Designing a nanobody against Bacillales thioredoxin

A valine on a beta strand sat at the heart of our site, offering both a greasy side chain to pack against and a backbone to pair with. It belonged to our target, the small redox protein thioredoxin from Bacillales. Every structure and every shift in binding here came from computation, with nothing measured.

Here was the target: MQEYVELTELLTDIEGHPLSLLFIKTANCGVCDVTYVRTVELLKQYPQVKSMVASMEKMPNLSGEFLVFTAPAILLFMDGKEVFRQARFVSFDKLENVLKLTVDAT

And here was the starting nanobody: QVQLQESGGGLVQPGGSLRLSCAASGFTFDDAAMSWVRQAPGEGREWVSDINWNGKLKFYADSVKGRFTIARDNVKNTLYLLMDSLKSDDTAVYYCARPKFSIPGEDLDDLDHWGQGTQVTVSS

Predicted starting complex, target first:
Amino acid sequence: MQEYVELTELLTDIEGHPLSLLFIKTANCGVCDVTYVRTVELLKQYPQVKSMVASMEKMPNLSGEFLVFTAPAILLFMDGKEVFRQARFVSFDKLENVLKLTVDAT
Amino acid sequence: QVQLQESGGGLVQPGGSLRLSCAASGFTFDDAAMSWVRQAPGEGREWVSDINWNGKLKFYADSVKGRFTIARDNVKNTLYLLMDSLKSDDTAVYYCARPKFSIPGEDLDDLDHWGQGTQVTVSS
Repeated sequence: MQEYVELTELLTDIEGHPLSLLFIKTANCGVCDVTYVRTVELLKQYPQVKSMVASMEKMPNLSGEFLVFTAPAILLFMDGKEVFRQARFVSFDKLENVLKLTVDAT
Repeated sequence: QVQLQESGGGLVQPGGSLRLSCAASGFTFDDAAMSWVRQAPGEGREWVSDINWNGKLKFYADSVKGRFTIARDNVKNTLYLLMDSLKSDDTAVYYCARPKFSIPGEDLDDLDHWGQGTQVTVSS
């Protein structure tokens, strides 16, 4: 995934891609690390999706922009508009279903 | 103030059909994702289905796939759940709910407004 530290660049790239996924993490979070690895593996099947990662510590205004206060969080955008989110507990079955349907809709 | 009012529940035999409706007011309905959630007697709440703002993306729990259809009418501000091939396991109170943001994950805390529910009873 491409790492972002500047909110403006992140928002520009969300708007600039038909499909994008934002992974939000914190430091010293074992659940984030496990979830990140699984998300990277899943996204290998969906190269159409722009994959992005941001850290709450490196981008302090991230939480206020997306109203995300727990990690890990996964947000999916279609044409710049949020269509799906999971926070804290990620269901990869639902995430894969959503990825498949959003790719098929674009 | 957001209002969600379910209707269309009732008693039906196994294999029967029902259509649930949810009248929505107090928010911009065509900007919002919507969800159906059910609660069987003595059990926790179970996510059933989601639909995005324009109706192009529809999601179903495995327990209802192929039998239930979610739909919306953005002119009438109404959400629907079409239930076919009903089983006794489908007996529950069915709630219309609005996600805080978008199609939610497994966490029902992502739903910020709930209707009062409509009872569906499937018995022989």

That valine, target Val83, lay on a strand running through Lys81 to Arg85, beside a helix carrying Lys94, Asn97, Val98 and Leu101. The nanobody met them mainly with its CDR2 and CDR3 loops. I'll number each chain sequentially, without an antibody scheme, and call the best design so far the parent.

Mutant 1. The changes were Asp31 to Thr in CDR1 and Ser102 to Gly in CDR3. Asp31 had grazed target Lys81, while Ser102 had hydrogen-bonded to target Glu82 and the Phe84 backbone. Scoring the pair suggested essentially unchanged binding, so the parent stayed. Threonine still grazed the lysine and glycine only brushed the strand, hinting that the serine's bonds were worth little overall.

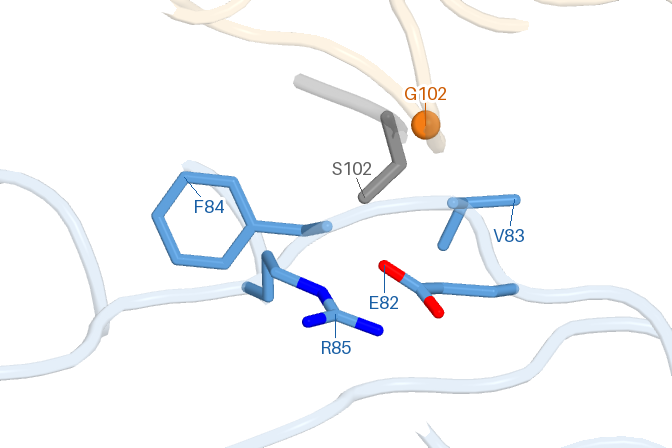
Ser102 to Gly beside target Glu82 to Arg85, with the old side chain gray, the new orange and target residues blue. These views use one predicted model apiece and draw its polar contacts as dashes; some don't hold up in repeat predictions, and the text doesn't count them.

Mutant 2. Next came Phe101 to Asp and Gly105 to Ala, both in CDR3. The ring had rested on target Leu67 and Arg85, and the glycine had skimmed target Arg85 and Lys94. Here was the takeaway: predicted binding deteriorated sharply. No reliable pose emerged, perhaps because a small carboxylate could not replace a broad aromatic face.

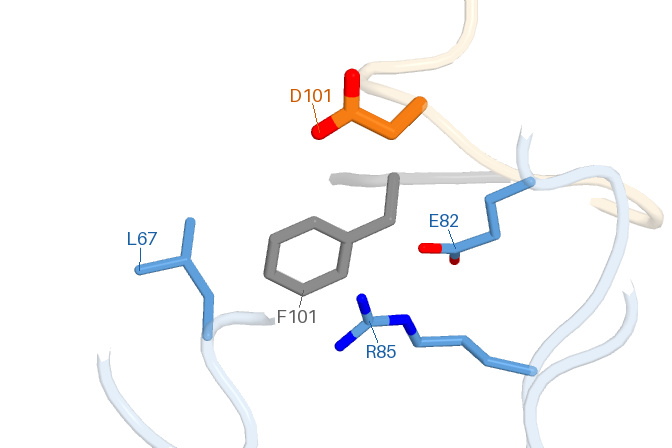
Phe101 to Asp near target Leu67, Glu82 and Arg85.

Mutant 3. In CDR3, Ile103 to Pro came with Pro104 to Ser. The old residues' backbones had hydrogen-bonded to target Val83 and Lys94, respectively. Had these changes gone ahead, the parent would have been roughly matched in predicted binding, so it stayed. Both newcomers touched only lightly, and proline has no amide hydrogen to donate. Binder Ser102 found new bonds to the target's Glu82 and Val83 backbone, which may have compensated.

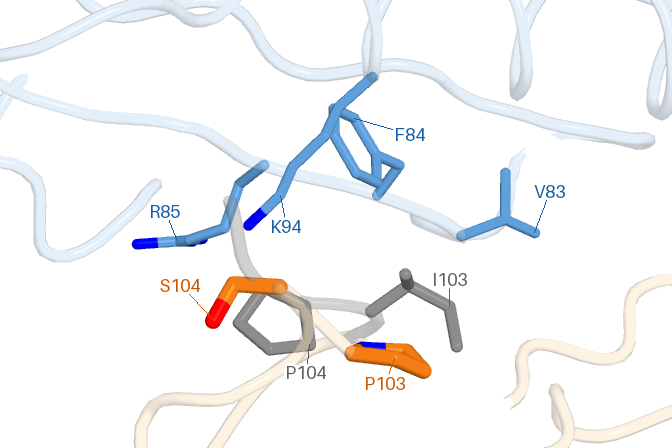
Ile103 to Pro and Pro104 to Ser near target Val83, Phe84, Arg85 and Lys94.

Mutant 4. Ser102 to Gly returned, now with Gly105 to Glu. The serine had bonded to the target strand, while the glycine had hardly reached target Arg85 and Lys94. The changes helped predicted binding, and this became the parent. Both new residues made only glancing contacts, and binder Leu57 gained packing on target Met78. Comparison with mutant 1 pointed toward the glutamate, though its contacts hardly explained the gain.

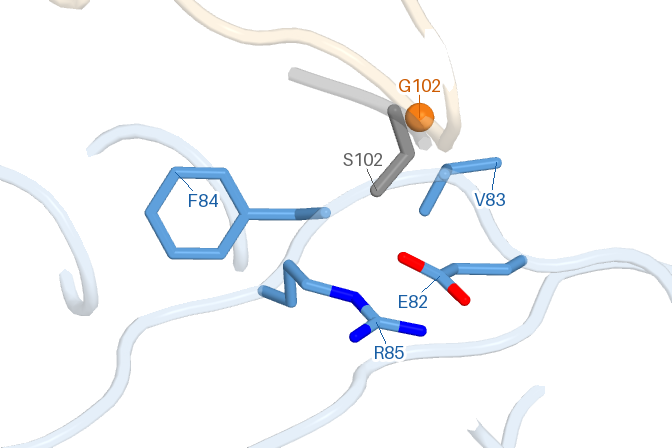
Ser102 to Gly against target Glu82, Val83, Phe84 and Arg85.

Mutant 5. Phe59 to Thr in CDR2 accompanied Pro104 to Thr. The ring had lain on target Val98 and Leu101, and the proline by now had no lasting contact. Scoring suggested better binding, and both changes were kept. The threonines touched little, but binder Ile103 now packed against target Phe84 and Val98, and binder Asp31 gained a backbone hydrogen bond with target Lys81. Removing bulk may have let CDR3 settle, outweighing a lost salt bridge between binder Glu106 and target Lys94.

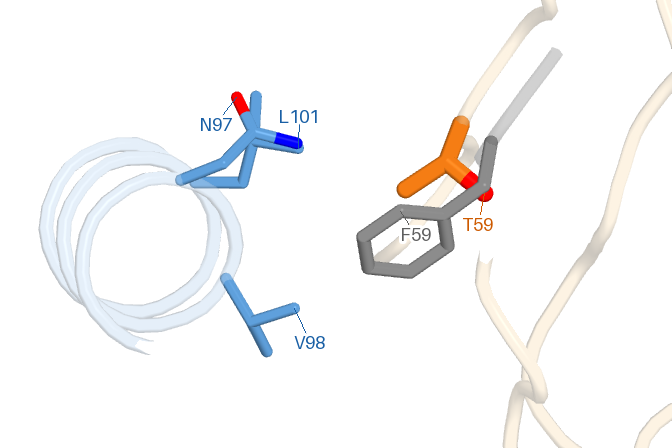
Phe59 to Thr beside target Asn97, Val98 and Leu101.

Mutant 6. This combined Leu57 to Asp, Thr59 to Met and Phe101 to Asn. On the target, CDR2's Leu57 had covered Val83, Leu101 and Thr102, the threonine had grazed Leu101, and the ring had met Leu67 and Arg85. The takeaway was that predicted binding deteriorated badly. The nanobody could not be placed with confidence, plausibly because hydrophobic anchors had turned polar.

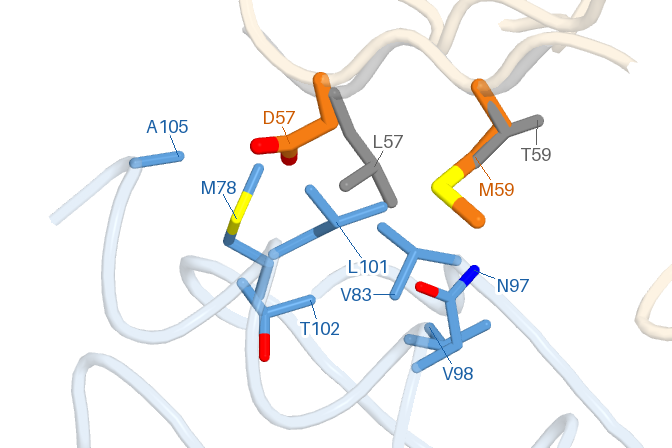
Leu57 to Asp and Thr59 to Met, laid onto the parent's pose, near target Val83, Val98, Leu101 and Thr102.

Mutant 7. Here we had Asp31 to Ala, Gly102 to Arg and Ile103 to Phe. Asp31 had bonded to target Lys81, Gly102 had skimmed the strand, and Ile103 had paired backbones with target Val83. Had these gone ahead, the parent would have been much the better binder, by prediction. No dependable pose was found. Larger side chains may have crowded the backbone pairing.

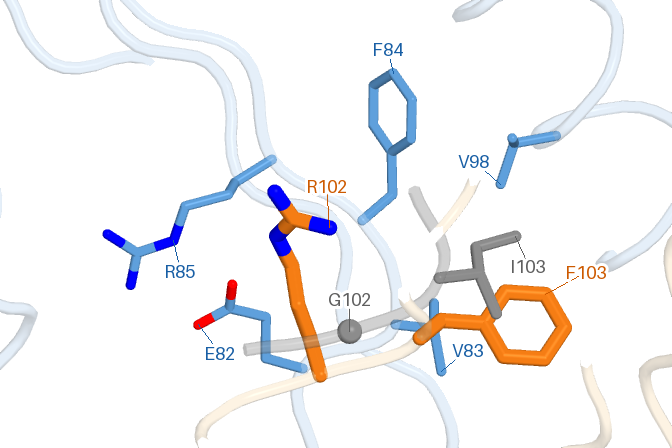
Gly102 to Arg and Ile103 to Phe near target Glu82 to Arg85 and Val98.

Mutant 8. Phe101 to Leu was paired with Glu105 to Lys. The ring had covered target Leu67 and Arg85, and the glutamate had come to lie against target Lys94, hydrogen-bonding to Asn97. The changes severely hurt predicted binding, leaving no trustworthy pose. A positive charge beside the target's lysine and the loss of the flat ring were both plausible causes.

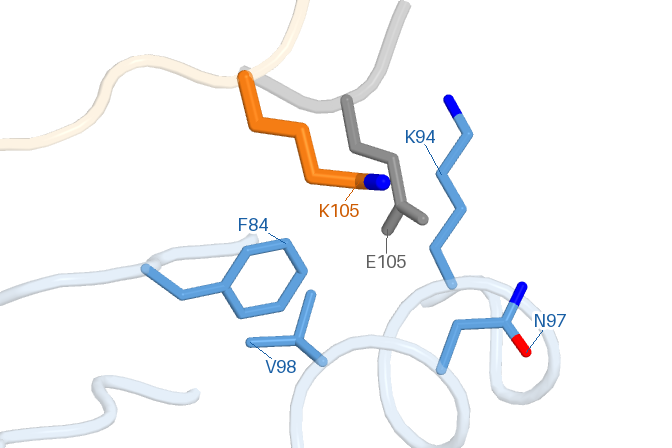
Glu105 to Lys near target Phe84, Lys94, Asn97 and Val98.

Mutant 9. Trp53 to Met in CDR2 came with Glu106 to His in CDR3. The tryptophan had leaned on target Lys81, and the glutamate had brushed target Lys94. Scoring suggested far poorer binding. The nanobody adopted a different pose, with its Met53 against target Gly64 and Glu65 and its His106 unengaged. An aromatic ring on the lysine may have helped hold the original orientation.

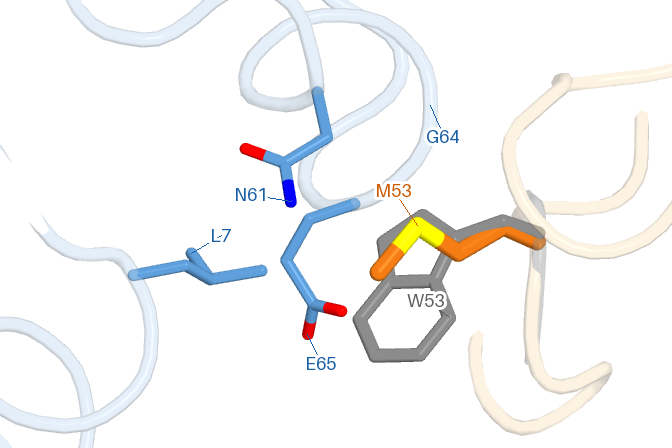
Trp53 to Met near target Leu7, Asn61, Gly64 and Glu65, with the parent laid onto the new pose.

Mutant 10. The changes were Leu57 to Val, Lys58 to Arg and Phe101 to Arg. On the target, the leucine had covered Val83, Leu101 and Thr102, the lysine had grazed Leu101, and the ring had met Leu67 and Arg85. Here was the takeaway: modelled binding deteriorated steeply. The CDR2 contacts survived, but binder Arg101 sat close to target Arg85, making repulsion a likely contributor. Binder Ile103 also lost target Val98.

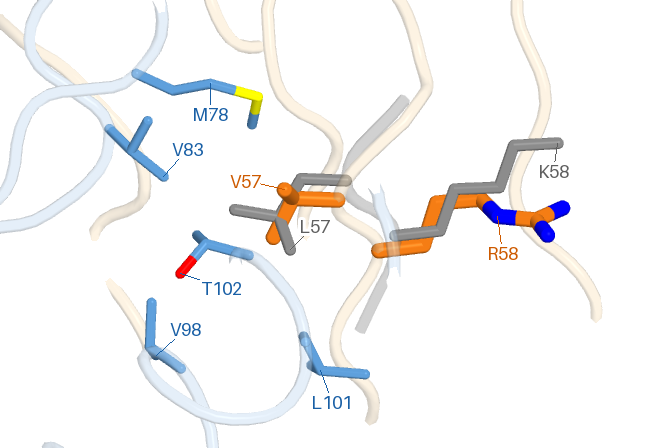
Leu57 to Val and Lys58 to Arg near target Met78, Val83, Leu101 and Thr102.

Mutant 11. This brought Trp53 to Tyr, Glu106 to Gly and, also in CDR3, Asp110 to Glu. Trp53 had rested on target Lys81, Glu106 had skimmed target Lys94, and Asp110 had no regular partner. With these changes, the parent was outperformed in predicted binding, and was replaced. Tyrosine kept the lysine contact, while the other newcomers stayed unengaged. Binder Glu105 gained packing on target Phe84 and Val98, and binder Leu57 on target Met78. Perhaps glycine let the loop fit more closely, but no change was isolated.

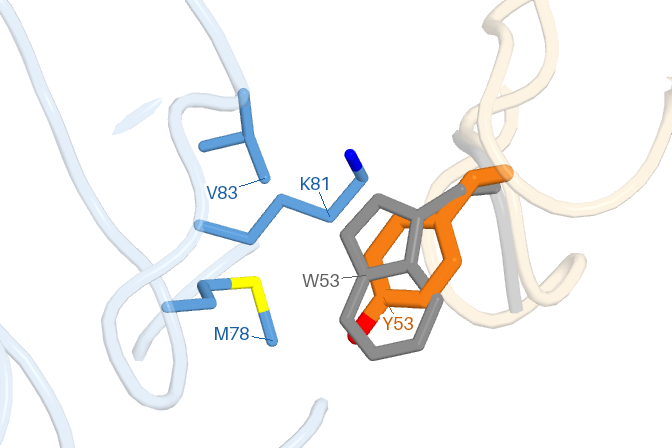
Trp53 to Tyr beside target Met78, Lys81 and Val83.

Mutant 12. CDR3 received Gly102 to Ser, Glu105 to Gly and Gly106 to Glu. The glycines had touched little, whereas Glu105 had packed against target Phe84, Lys94 and Val98 and bonded to Asn97. The changes hurt predicted binding. Ser102 regained its strand hydrogen bonds and Glu106 met target Lys94, but Gly105 kept only a backbone bond to that lysine. Apparently a glutamate one position along was no substitute.

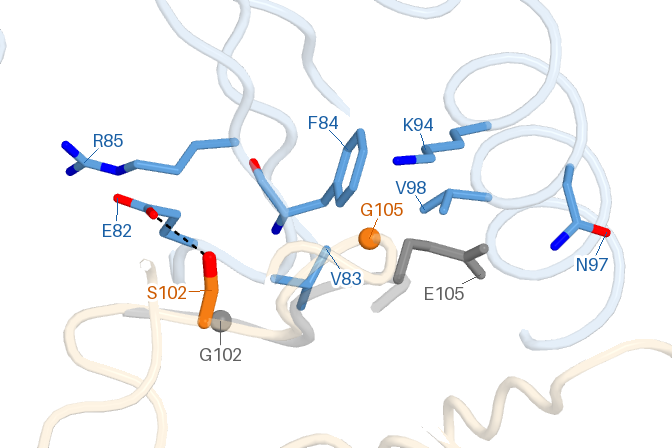
Gly102 to Ser and Glu105 to Gly near target Glu82, Phe84, Lys94, Asn97 and Val98.

Mutant 13. Tyr53 to Asp came with Thr104 to Tyr. The old ring had lain on target Lys81, and the threonine had grazed target Phe84. Scoring suggested poorer binding. Asp53 formed a salt bridge with the lysine, Tyr104 touched only lightly, and binder Glu105 traded packing on target Phe84 for Asn97. A salt bridge competing with water may have been worth less than the ring's packing.

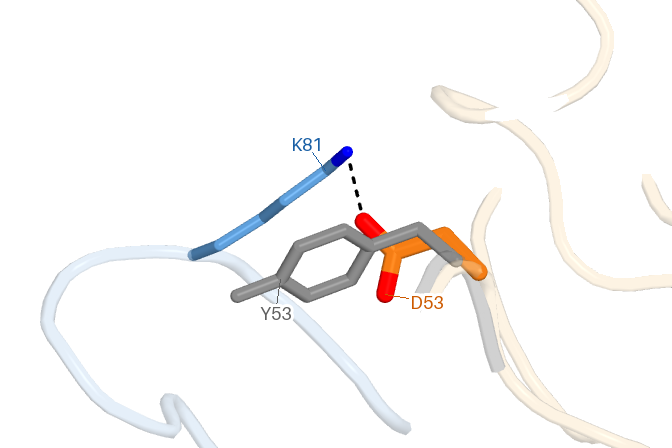
Tyr53 to Asp beside target Lys81.

Mutant 14. Next were Gly102 to Ser, Thr104 to Gly and Glu105 to Gly. The first two positions had brushed the target strand, while the glutamate had spanned strand and helix. The takeaway was that computed binding deteriorated. Ser102 bonded to the strand again, and binder Ile103 gained a backbone bond with target Arg85 but lost Val98. The extra hydrogen bonds seemingly could not repay that loss and the missing glutamate.

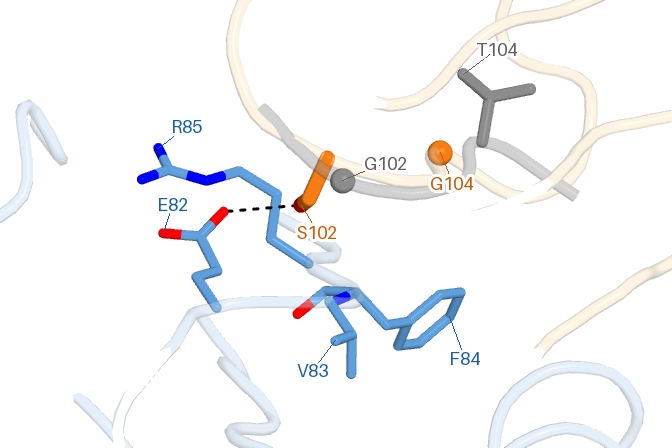
Gly102 to Ser and Thr104 to Gly along target Glu82 to Arg85.

Mutant 15. Asp30 to Ser in CDR1 accompanied Thr104 to Ile. The aspartate had no persistent target contact, and the threonine had just reached target Phe84. Once these went ahead, the parent was outperformed in modelled binding, and this mutant took its place. Neither new residue held a steady contact, so the interface did not explain the gain.

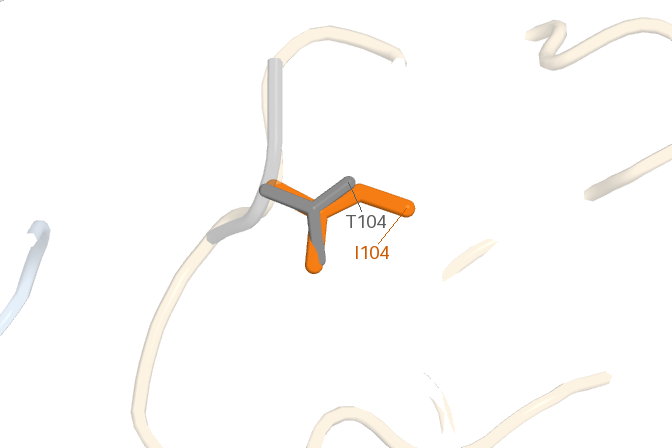
Thr104 to Ile, with no target residue near enough to draw.

Mutant 16. Asn52 to Ile in CDR2 joined Gly102 to Leu. Both old residues had lightly touched target Val83. The changes greatly hurt predicted binding. Both new side chains packed against that valine, and the leucine also met target Glu82 and Arg85, but binder Ile103 lost its backbone bond to the valine. The added bulk probably wedged the backbones apart.

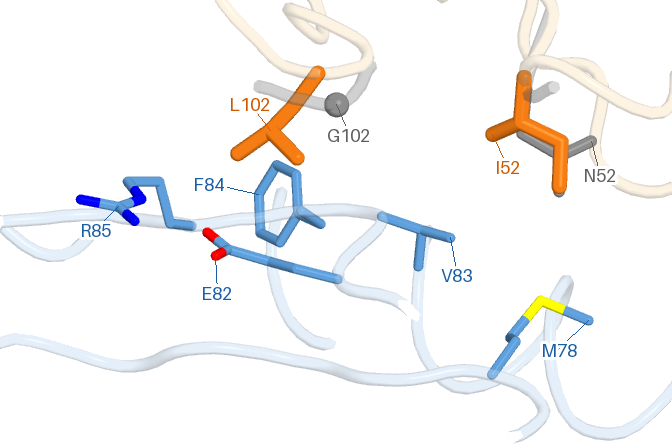
Gly102 to Leu and Asn52 to Ile near target Met78 and Glu82 to Arg85.

Mutant 17. This combined Thr59 to Phe, Phe101 to Tyr and Glu105 to Gly. On the target, the threonine had grazed Leu101, the ring had covered Leu67 and Arg85, and the glutamate had spanned Phe84 and the helix. Scoring suggested much poorer binding. Phe59 reclaimed target Val98 as binder Ile103 lost it, hinting at competition. Tyr101 missed target Leu67 and Gly105 touched little, so several losses probably added up.

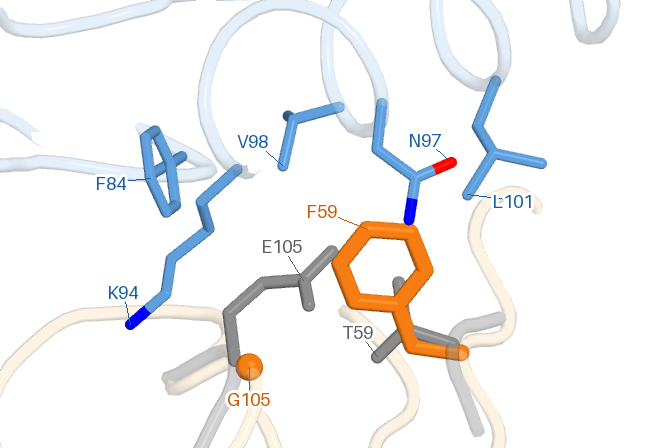
Glu105 to Gly and Thr59 to Phe near target Phe84, Lys94, Val98 and Leu101.

Mutant 18. Tyr53 to Trp came with Gly102 to Tyr. The old tyrosine had rested on target Lys81, and the glycine had skimmed target Val83. Here was the takeaway: predicted binding deteriorated heavily. Both new rings packed broadly along the strand, but binder Phe101 lost target Arg85. Since earlier parents had carried Trp53, bulk at binder position 102 was the likelier cause.

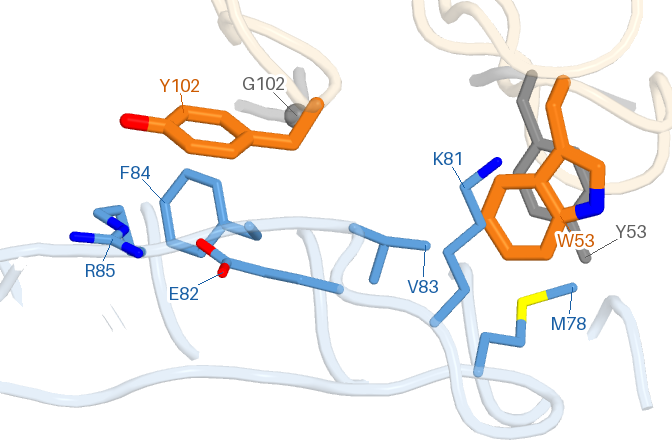
Tyr53 to Trp and Gly102 to Tyr near target Met78 and Lys81 to Arg85.

Mutant 19. Thr59 to Phe was paired with Phe101 to His. The threonine had brushed target Leu101, and the old ring had covered target Leu67 and Arg85. The changes hurt predicted binding. Phe59 packed against the helix, but His101 kept only target Arg85, and binder Glu105 lost target Phe84. A more polar ring may have suited the target's leucine less well.

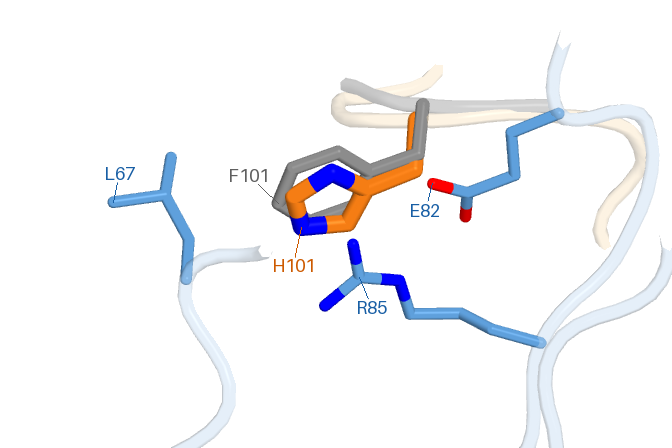
Phe101 to His near target Leu67, Glu82 and Arg85.

The best design was therefore mutant 15, predicted to bind far better than the start, in a confidently modelled pose. It carried Asp30 to Ser, Trp53 to Tyr, Phe59 to Thr, Ser102 to Gly, Pro104 to Ile, Gly105 to Glu, Glu106 to Gly and Asp110 to Glu.

Its sequence was: QVQLQESGGGLVQPGGSLRLSCAASGFTFSDAAMSWVRQAPGEGREWVSDINYNGKLKTYADSVKGRFTIARDNVKNTLYLLMDSLKSDDTAVYYCARPKFGIIEGDLDELDHWGQGTQVTVSS

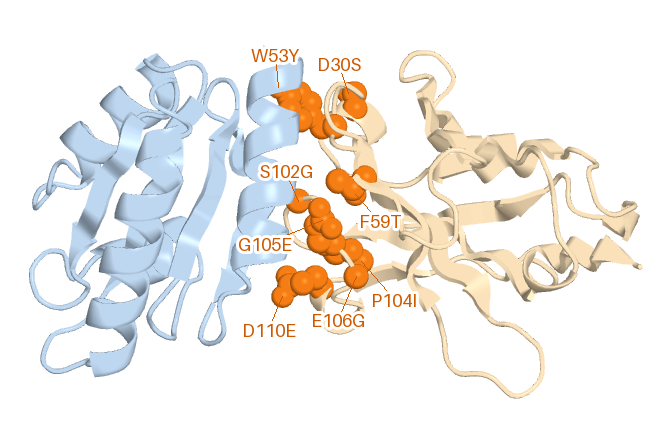
The final complex, with the target pale blue, the binder pale orange and side chains that differ from the start as orange spheres.

So what did this target want? The predictions favored binder Ile103 pairing backbones with target Val83 while packing against Phe84 and Val98. Around it, they favored an aromatic at binder 53 on target Lys81, a backbone bond from binder Asp31 to that lysine, and a hydrophobic residue at binder 57 over target Val83 and Leu101. They also favored phenylalanine at binder 101 across target Leu67 and Arg85, and glutamate at binder 105 reaching target Lys94 and Asn97. Small residues suited binder 59 and 102, apparently by leaving room for these contacts.

Because changes always came in groups, each preference remained an inference. With that caution, the predictions argued against bulk at binder 102, replacing its Phe101 or Glu105, and trading the packing at its positions 53 and 57 for charge.